Client: The target is a zinc-binding protein from a Candidatus Bathyarchaeota archaeon.

Target sequence: MNNAMSKDGKLFVIPCSGIGKALGTVGRTAMYEVVEKLRPNETTTVCLPLLTIGDETVLKLVRNNPCISIDGCPFQCANKNIEASKGRLAASFMVTDVLRENRDLKPEGVAELGPKGLKLSSILAQKITEKVDEINSR

Starting antibody Fv, numbered sequentially along each chain: VH: EVQLQQSGPELVKPGASVKMSCKASGYSLYYYRIHWNKQSHGKSLEWIGYINFYTGGPGYNHKFKGKATLTVDKSSSTAYMDVRTLTSEDSAVYYCGRFAHSDKDYWGQGTTLTVSS VL: DVLMTQTPLSLPVSLGDQASISCRSSQTLLDEDGAIYFEWYLQKPGQSPKLLIYKSKDKSSGVPDRFSGSGSGTDFTLKISRVEAEDLGVYYCFQSSLDPITFGGGTKLEIK

Co-folded model of the target and the binder:
Amino acid sequence: MNNAMSKDGKLFVIPCSGIGKALGTVGRTAMYEVVEKLRPNETTTVCLPLLTIGDETVLKLVRNNPCISIDGCPFQCANKNIEASKGRLAASFMVTDVLRENRDLKPEGVAELGPKGLKLSSILAQKITEKVDEINSR
Amino acid sequence: EVQLQQSGPELVKPGASVKMSCKASGYSLYYYRIHWNKQSHGKSLEWIGYINFYTGGPGYNHKFKGKATLTVDKSSSTAYMDVRTLTSEDSAVYYCGRFAHSDKDYWGQGTTLTVSS
Amino acid sequence: DVLMTQTPLSLPVSLGDQASISCRSSQTLLDEDGAIYFEWYLQKPGQSPKLLIYKSKDKSSGVPDRFSGSGSGTDFTLKISRVEAEDLGVYYCFQSSLDPITFGGGTKLEIK
């Protein structure tokens, strides 16, 4: 039996795959900072394509636990996949919103963000962490 | 909850300066900009500028550069706006706000400035 | 600077009427990443503006279903399906897609 049940009771931070845009990489980088560094005991993630193909374990996890989506473009693939799976969507983040407030931090590459893109990811991670704390205080 | 509490009304003479405040409380606004807006009586709003609460770096509408100065005191979670060389055209209600691009934004209650001899 | 032109300037209505308010920007507000930062606010006398619609079409928390926003690019519309007394006031459009941030001139929704 894998570690799927160890994720139950945690808040799921779920980024889109980010195909075609540096802002997708920003979102994934921010998710890792939250899940691995900022709130490792309170948060986790799941492979978004597992929702798409309907994996029963992942579906159960996103339905029973609060989820935060992170999307790098207006198509909102992470948001829509969680909603289509009838998951518990507690909050949604658009990377473009953070970039709009920090236009001097435009990423310098798609796969490798550079110092500006990494700073943008750090700001996003802090905003997500504040939302995690808000949700857990409810 | 996020709250923005602005300083009280000001009655000042032409040529003077005024410094008004906007205190943030509730959840952290550390990674957000605080924006300032002017609304003259019976008119629309004009954006003055922002202050980045985290870096202390301001950005200004070119129309207000040199007229308004935006600062922040991180230790008190307070943003400040100093308006100089006041004239009757500076009489207005001044709002601070956070524009979140999400289901909610936050506005202070406004500070009324009256410039009168 | 982006000019935001609202029409009409005044919109007299009877309670229960439909109302439609337009805002036109002098430049497209759609950025290269597909994002639009266009909002509708309602301001009642003596109050700060209250957010109704963000990103052109999304309703703010607690906004009744009778409000809807539409449009993209340069032409934006706010519709109220059945005007109620609490909807009276001055409506402002707002853009933050391009610096400087600019507001429309306002549309006063008032009883005939």

Consultant: All structures and outcomes here are computed predictions, not measurements.

Client: With H: and L: marking the antibody's heavy and light chains, and target residues unprefixed, what does L:Y37F do?

Consultant: L:Tyr37, in CDR-L1, lies against Asp97 and Arg100 and hydrogen-bonds to Thr96 and Asp97. The replacement is predicted to weaken binding. No reliable pose emerges, but the lost hydroxyl probably matters in this setting.

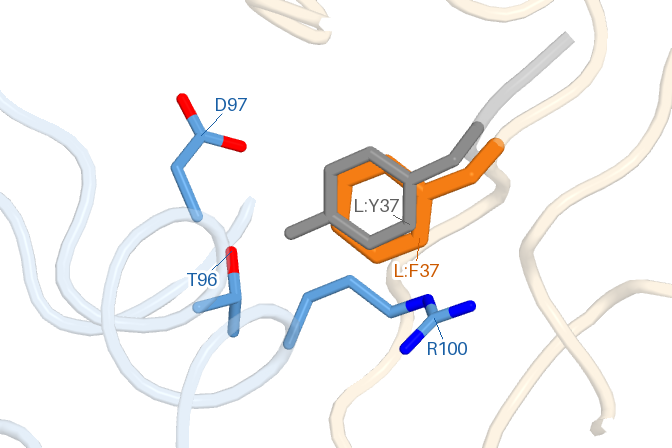
L:Y37F beside Thr96, Asp97 and Arg100, with the old side chain gray, the new one orange and target residues blue. Throughout, dashed lines are the polar contacts of just the one model drawn; some don't hold up in repeat predictions, and the text doesn't count them.

Client: What about L:S97G?

Consultant: L:Ser97, in CDR-L3, hydrogen-bonds through its backbone to Arg103. Glycine is predicted to be very harmful, leaving the complex uncertain. It could make the same bond, so added loop flexibility may be the cause.

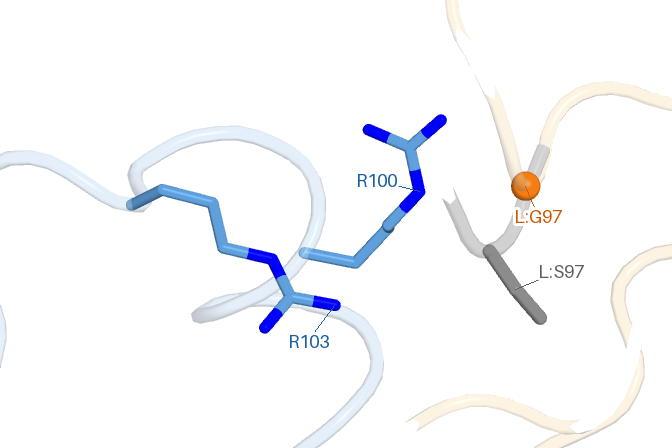
L:S97G with Arg100 and Arg103.

Client: And H:H101D?

Consultant: H:His101, in CDR-H3, rests on Asp97. This replacement is predicted to be harmless. Aspartate only grazes Asp97 and Lys127, and the L:Asp99 salt bridge to Arg100 disappears, while H:Tyr31 gains contact with Glu130. The shifts may cancel, and the starting design stays.

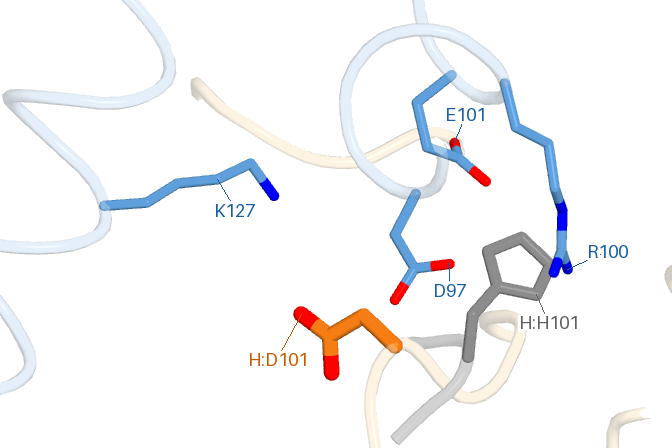
H:H101D among Asp97, Arg100, Glu101 and Lys127.

Client: How does L:D33Y fare?

Consultant: L:Asp33, in CDR-L1, just brushes Leu23, Pro74, Thr96 and Leu99. Tyrosine is predicted to strengthen binding. It settles against Leu23, Thr96 and Leu99, a largely nonpolar patch that likely suits a ring better than a small charged group. This becomes the best design so far.

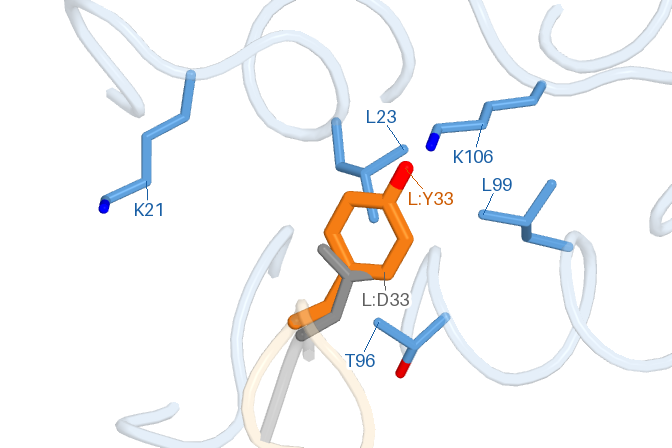
L:D33Y near Leu23, Thr96, Leu99 and Lys106.

Client: On that design, what does H:Y32W do?

Consultant: H:Tyr32, in CDR-H1, has only slight contact with Lys127. Predicted binding hardly changes. Tryptophan hydrogen-bonds to Glu130, but H:Tyr31 loses its packing against Lys127, perhaps an even trade. The replacement is not kept.

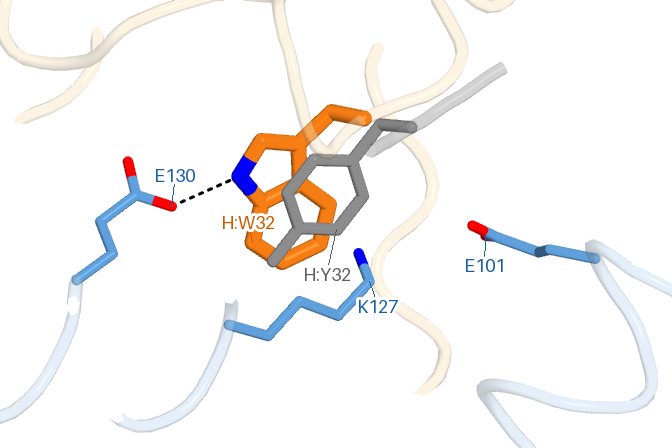
H:Y32W with Glu101, Lys127 and Glu130.

Client: What about H:S28Q + H:Y32G + H:F99V?

Consultant: The old residues lightly touch Glu130, Lys127 and Glu101, respectively. The combination is predicted to be harmless, though no improvement. Glutamine and glycine find no lasting partner, and valine still skims Glu101. These side chains seem to contribute little here.

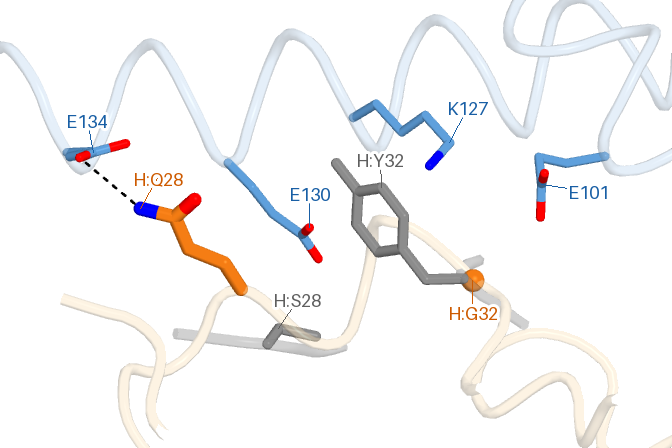
H:Y32G and H:S28Q near Glu101, Lys127, Glu130 and Glu134.

Client: And H:Y54Q?

Consultant: In the best design so far, H:Tyr54 of CDR-H2 scarcely reaches Lys119. The trial is predicted to be neutral. Glutamine makes no consistent contact, and there was probably little to lose.

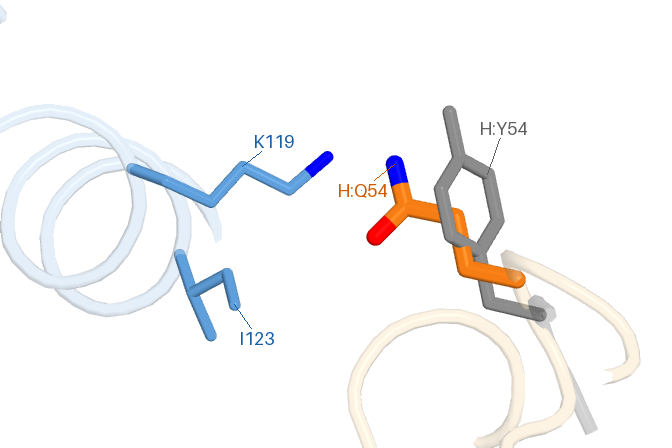
H:Y54Q with Lys119 and Ile123.

Client: How about H:Y31L + L:Y37W + L:D99L?

Consultant: H:Tyr31 lies along Ile123, Gln126 and Lys127 on a target helix. L:Tyr37 bonds to Thr96 and Asp97 and leans on Arg100, which forms a salt bridge with L:Asp99. Together the replacements are predicted to weaken binding greatly, and no dependable pose remains. Crowding by tryptophan or the lost charge pair could contribute, but this trial cannot separate them.

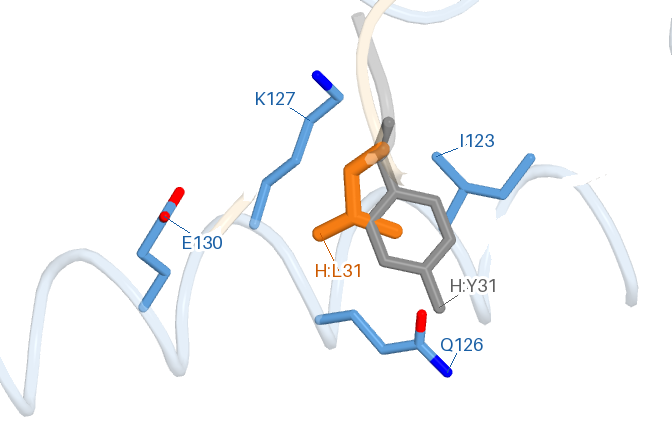
H:Y31L beside Ile123, Gln126, Lys127 and Glu130.

Client: What does L:G34M do?

Consultant: L:Gly34, in CDR-L1, makes glancing contact with Pro74. Methionine is predicted to be harmless. It nestles against the proline, a reasonable nonpolar match that apparently adds too little to matter, so glycine stays.

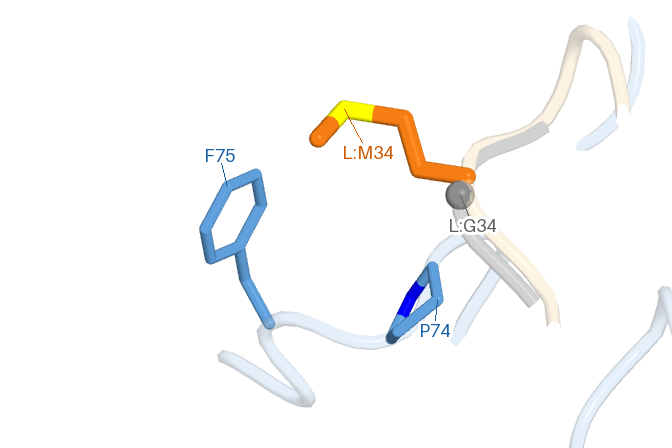
L:G34M near Pro74 and Phe75.

Client: And H:Y31D + L:Y37R + L:S97G?

Consultant: H:Tyr31 covers Ile123, Gln126 and Lys127, L:Tyr37 engages Thr96, Asp97 and Arg100, and L:Ser97 bonds to Arg103. The set is predicted to be severely harmful, with no trustworthy placement on the target. The glycine was damaging alone and might suffice, though exchanging two packed rings for charges could add to the loss.

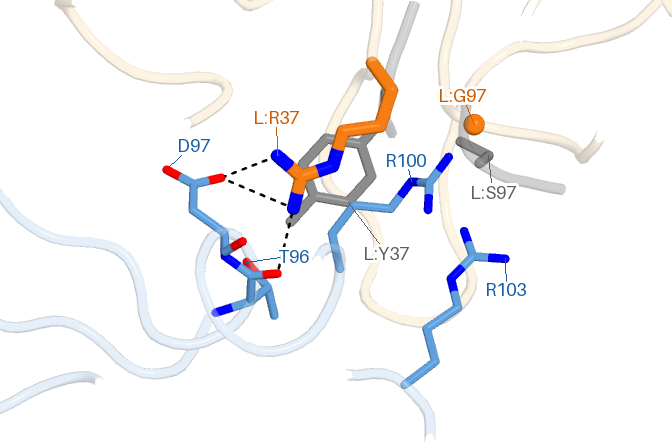
L:Y37R and L:S97G with Thr96, Asp97, Arg100 and Arg103.

Client: What about H:F99H + L:Y33R + L:A35D?

Consultant: H:Phe99 grazes Glu101, L:Tyr33 covers Leu23, Thr96 and Leu99, and L:Ala35 sits against Thr96. Predicted binding is much weaker. The pose is too uncertain to read, but two charges on that mostly nonpolar patch are a plausible cause. No single replacement can be blamed.

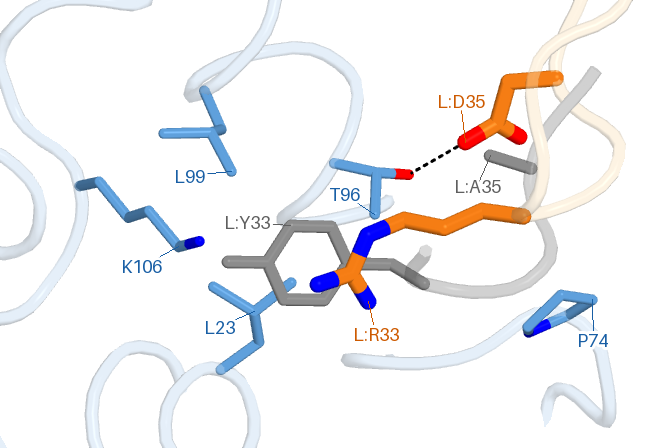
L:Y33R and L:A35D near Leu23, Pro74, Thr96 and Leu99.

Client: How does H:R33S + L:Y37F + L:I101L fare?

Consultant: H:Arg33, in CDR-H1, packs against Glu101 and bonds to its backbone, while sitting near the like-charged Arg100. L:Tyr37 hydrogen-bonds to Thr96 and Asp97, and L:Ile101, in CDR-L3, hardly meets Arg100. This combination is predicted to strengthen binding greatly, and all three replacements join L:D33Y in the best design so far.

H:Ser33 bonds to the Glu101 backbone, including through its own backbone. L:Phe37 rests on Thr96 and Arg100, and L:Leu101 on Arg103. H:Tyr31 gains Glu130 and H:Tyr32 gains Glu101, while L:Tyr33 loses its packing on Thr96 and L:Asp99 its bridge to Arg100. Relieving the arginine repulsion may let the loops reseat, but the credit belongs to the set. L:Y37F was unfavorable alone in the starting design, so its effect seems to depend on its surroundings.

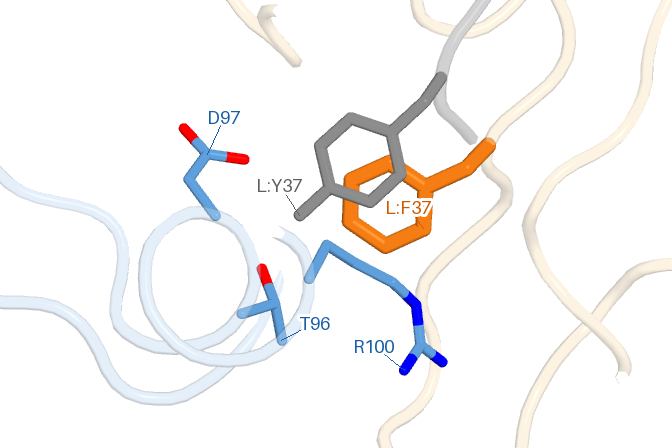
L:Y37F with Thr96, Asp97 and Arg100.

Client: From there, what does H:Y31L do alone?

Consultant: H:Tyr31 now lies against Ile123, Gln126, Lys127 and Glu130, hydrogen-bonding to Glu130 and the Gln126 backbone. Leucine is predicted to be harmless. It keeps the packing on Ile123, Gln126 and Lys127, while H:Ser28 bonds to Glu130 and H:Tyr32 to Lys127. Nonpolar bulk may be enough when neighbors supply the polar contacts. Without a gain, tyrosine stays.

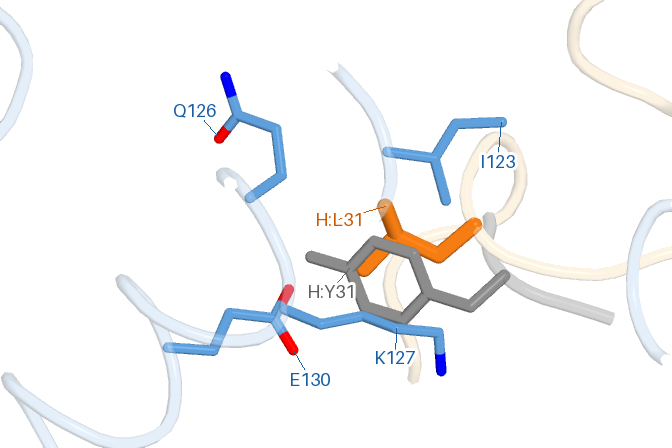
H:Y31L against Ile123, Gln126, Lys127 and Glu130.

Client: And L:S96D?

Consultant: L:Ser96, in CDR-L3, bonds through its backbone to Arg103. The replacement leaves predicted binding about level. Aspartate bonds to both Arg100 and Arg103, again through the backbone, and H:Tyr31 loses contacts with Lys127 and Glu130. The new charge forms no salt bridge, which may explain the lack of benefit.

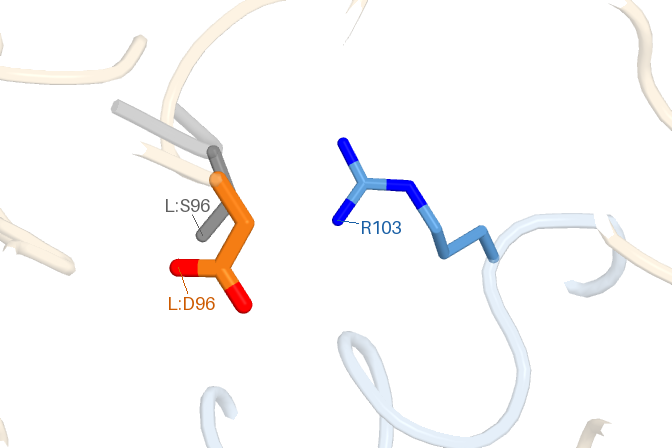
L:S96D beside Arg103.

Client: What about H:Y30F + H:Y50F + L:D99N?

Consultant: H:Tyr30 leans on Gln126. H:Tyr50, in CDR-H2, lies against Arg103 and bonds to the Asp104 backbone, and L:Asp99 now forms a salt bridge with Arg103. The trio is predicted to be harmless, but is not kept. H:Phe30 loses steady contact, H:Phe50 packs against Arg103 and Asp104, and L:Asn99 only brushes Arg103. Those two hydroxyls and that charge appear dispensable here.

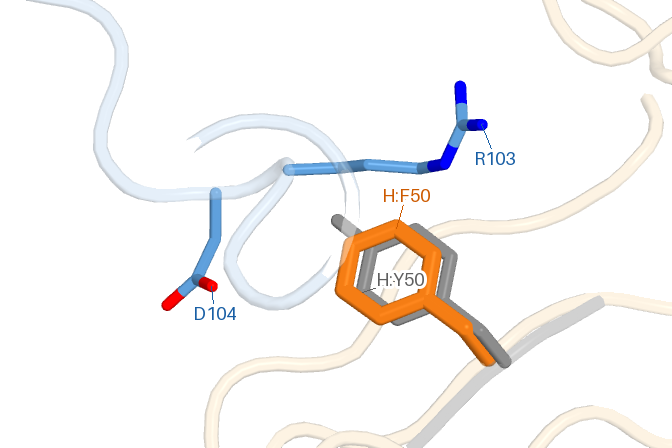
H:Y50F with Arg103 and Asp104.

Client: And L:S97A?

Consultant: The backbone of L:Ser97 now bonds to Arg100. Alanine is predicted to make little difference, though it only lightly touches Arg100 and Arg103. Elsewhere, H:Arg98 gains a salt bridge to Glu101 but nears the like-charged Lys127. The contrast with glycine suggests that backbone restraint matters more than the hydroxyl, although the two were tried in different designs.

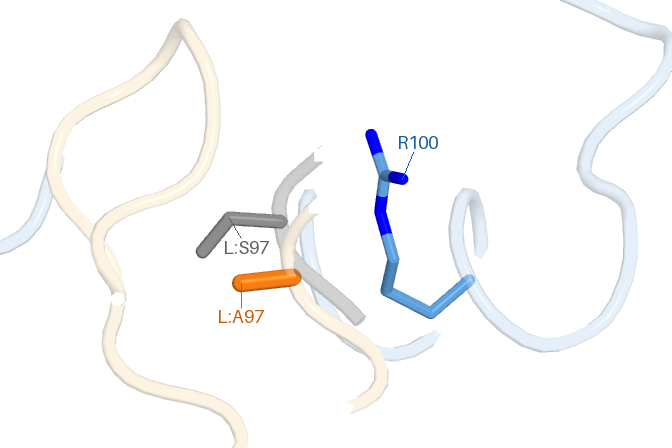
L:S97A beside Arg100.

Client: Which design is best overall?

Consultant: The one carrying H:R33S + L:D33Y + L:Y37F + L:I101L. It is predicted to bind far better than the start, with moderate confidence in the modelled interface.

Its sequence: VH: EVQLQQSGPELVKPGASVKMSCKASGYSLYYYSIHWNKQSHGKSLEWIGYINFYTGGPGYNHKFKGKATLTVDKSSSTAYMDVRTLTSEDSAVYYCGRFAHSDKDYWGQGTTLTVSS VL: DVLMTQTPLSLPVSLGDQASISCRSSQTLLDEYGAIFFEWYLQKPGQSPKLLIYKSKDKSSGVPDRFSGSGSGTDFTLKISRVEAEDLGVYYCFQSSLDPLTFGGGTKLEIK

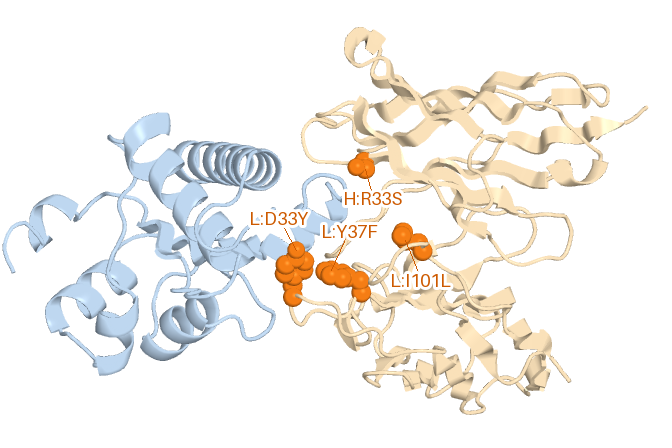
The whole final complex, with the target pale blue, the binder pale orange and side chains that differ from the start as orange spheres.

Client: So what does this target want from a binder?

Consultant: The predictions favor an aromatic ring at L:33 over Leu23 and Leu99, the one gain traced to a single replacement. Around Thr96 to Arg103, they favor small, uncharged H:Ser33 at the Glu101 backbone together with nonpolar L:Phe37 and L:Leu101. On the helix bearing Ile123, Gln126 and Lys127, either tyrosine or leucine serves at H:31.

The modelled interface also pairs L:Asp31 with Arg100, L:Glu32 with Lys106 and L:Lys55 with Asp97, and has H:Asn52 and H:Thr55 bonding to Asp104, though none of these was varied. L:96 and L:97 meet the target's arginines through their backbones and tolerate aspartate and alanine, respectively.

The predictions argue against glycine at L:97 and against removing the L:Tyr37 hydroxyl without accompanying changes. Less certainly, since the evidence comes from combinations, they disfavor charges facing the nonpolar patch, arginine at H:33 near Arg100, and tryptophan or arginine at L:37.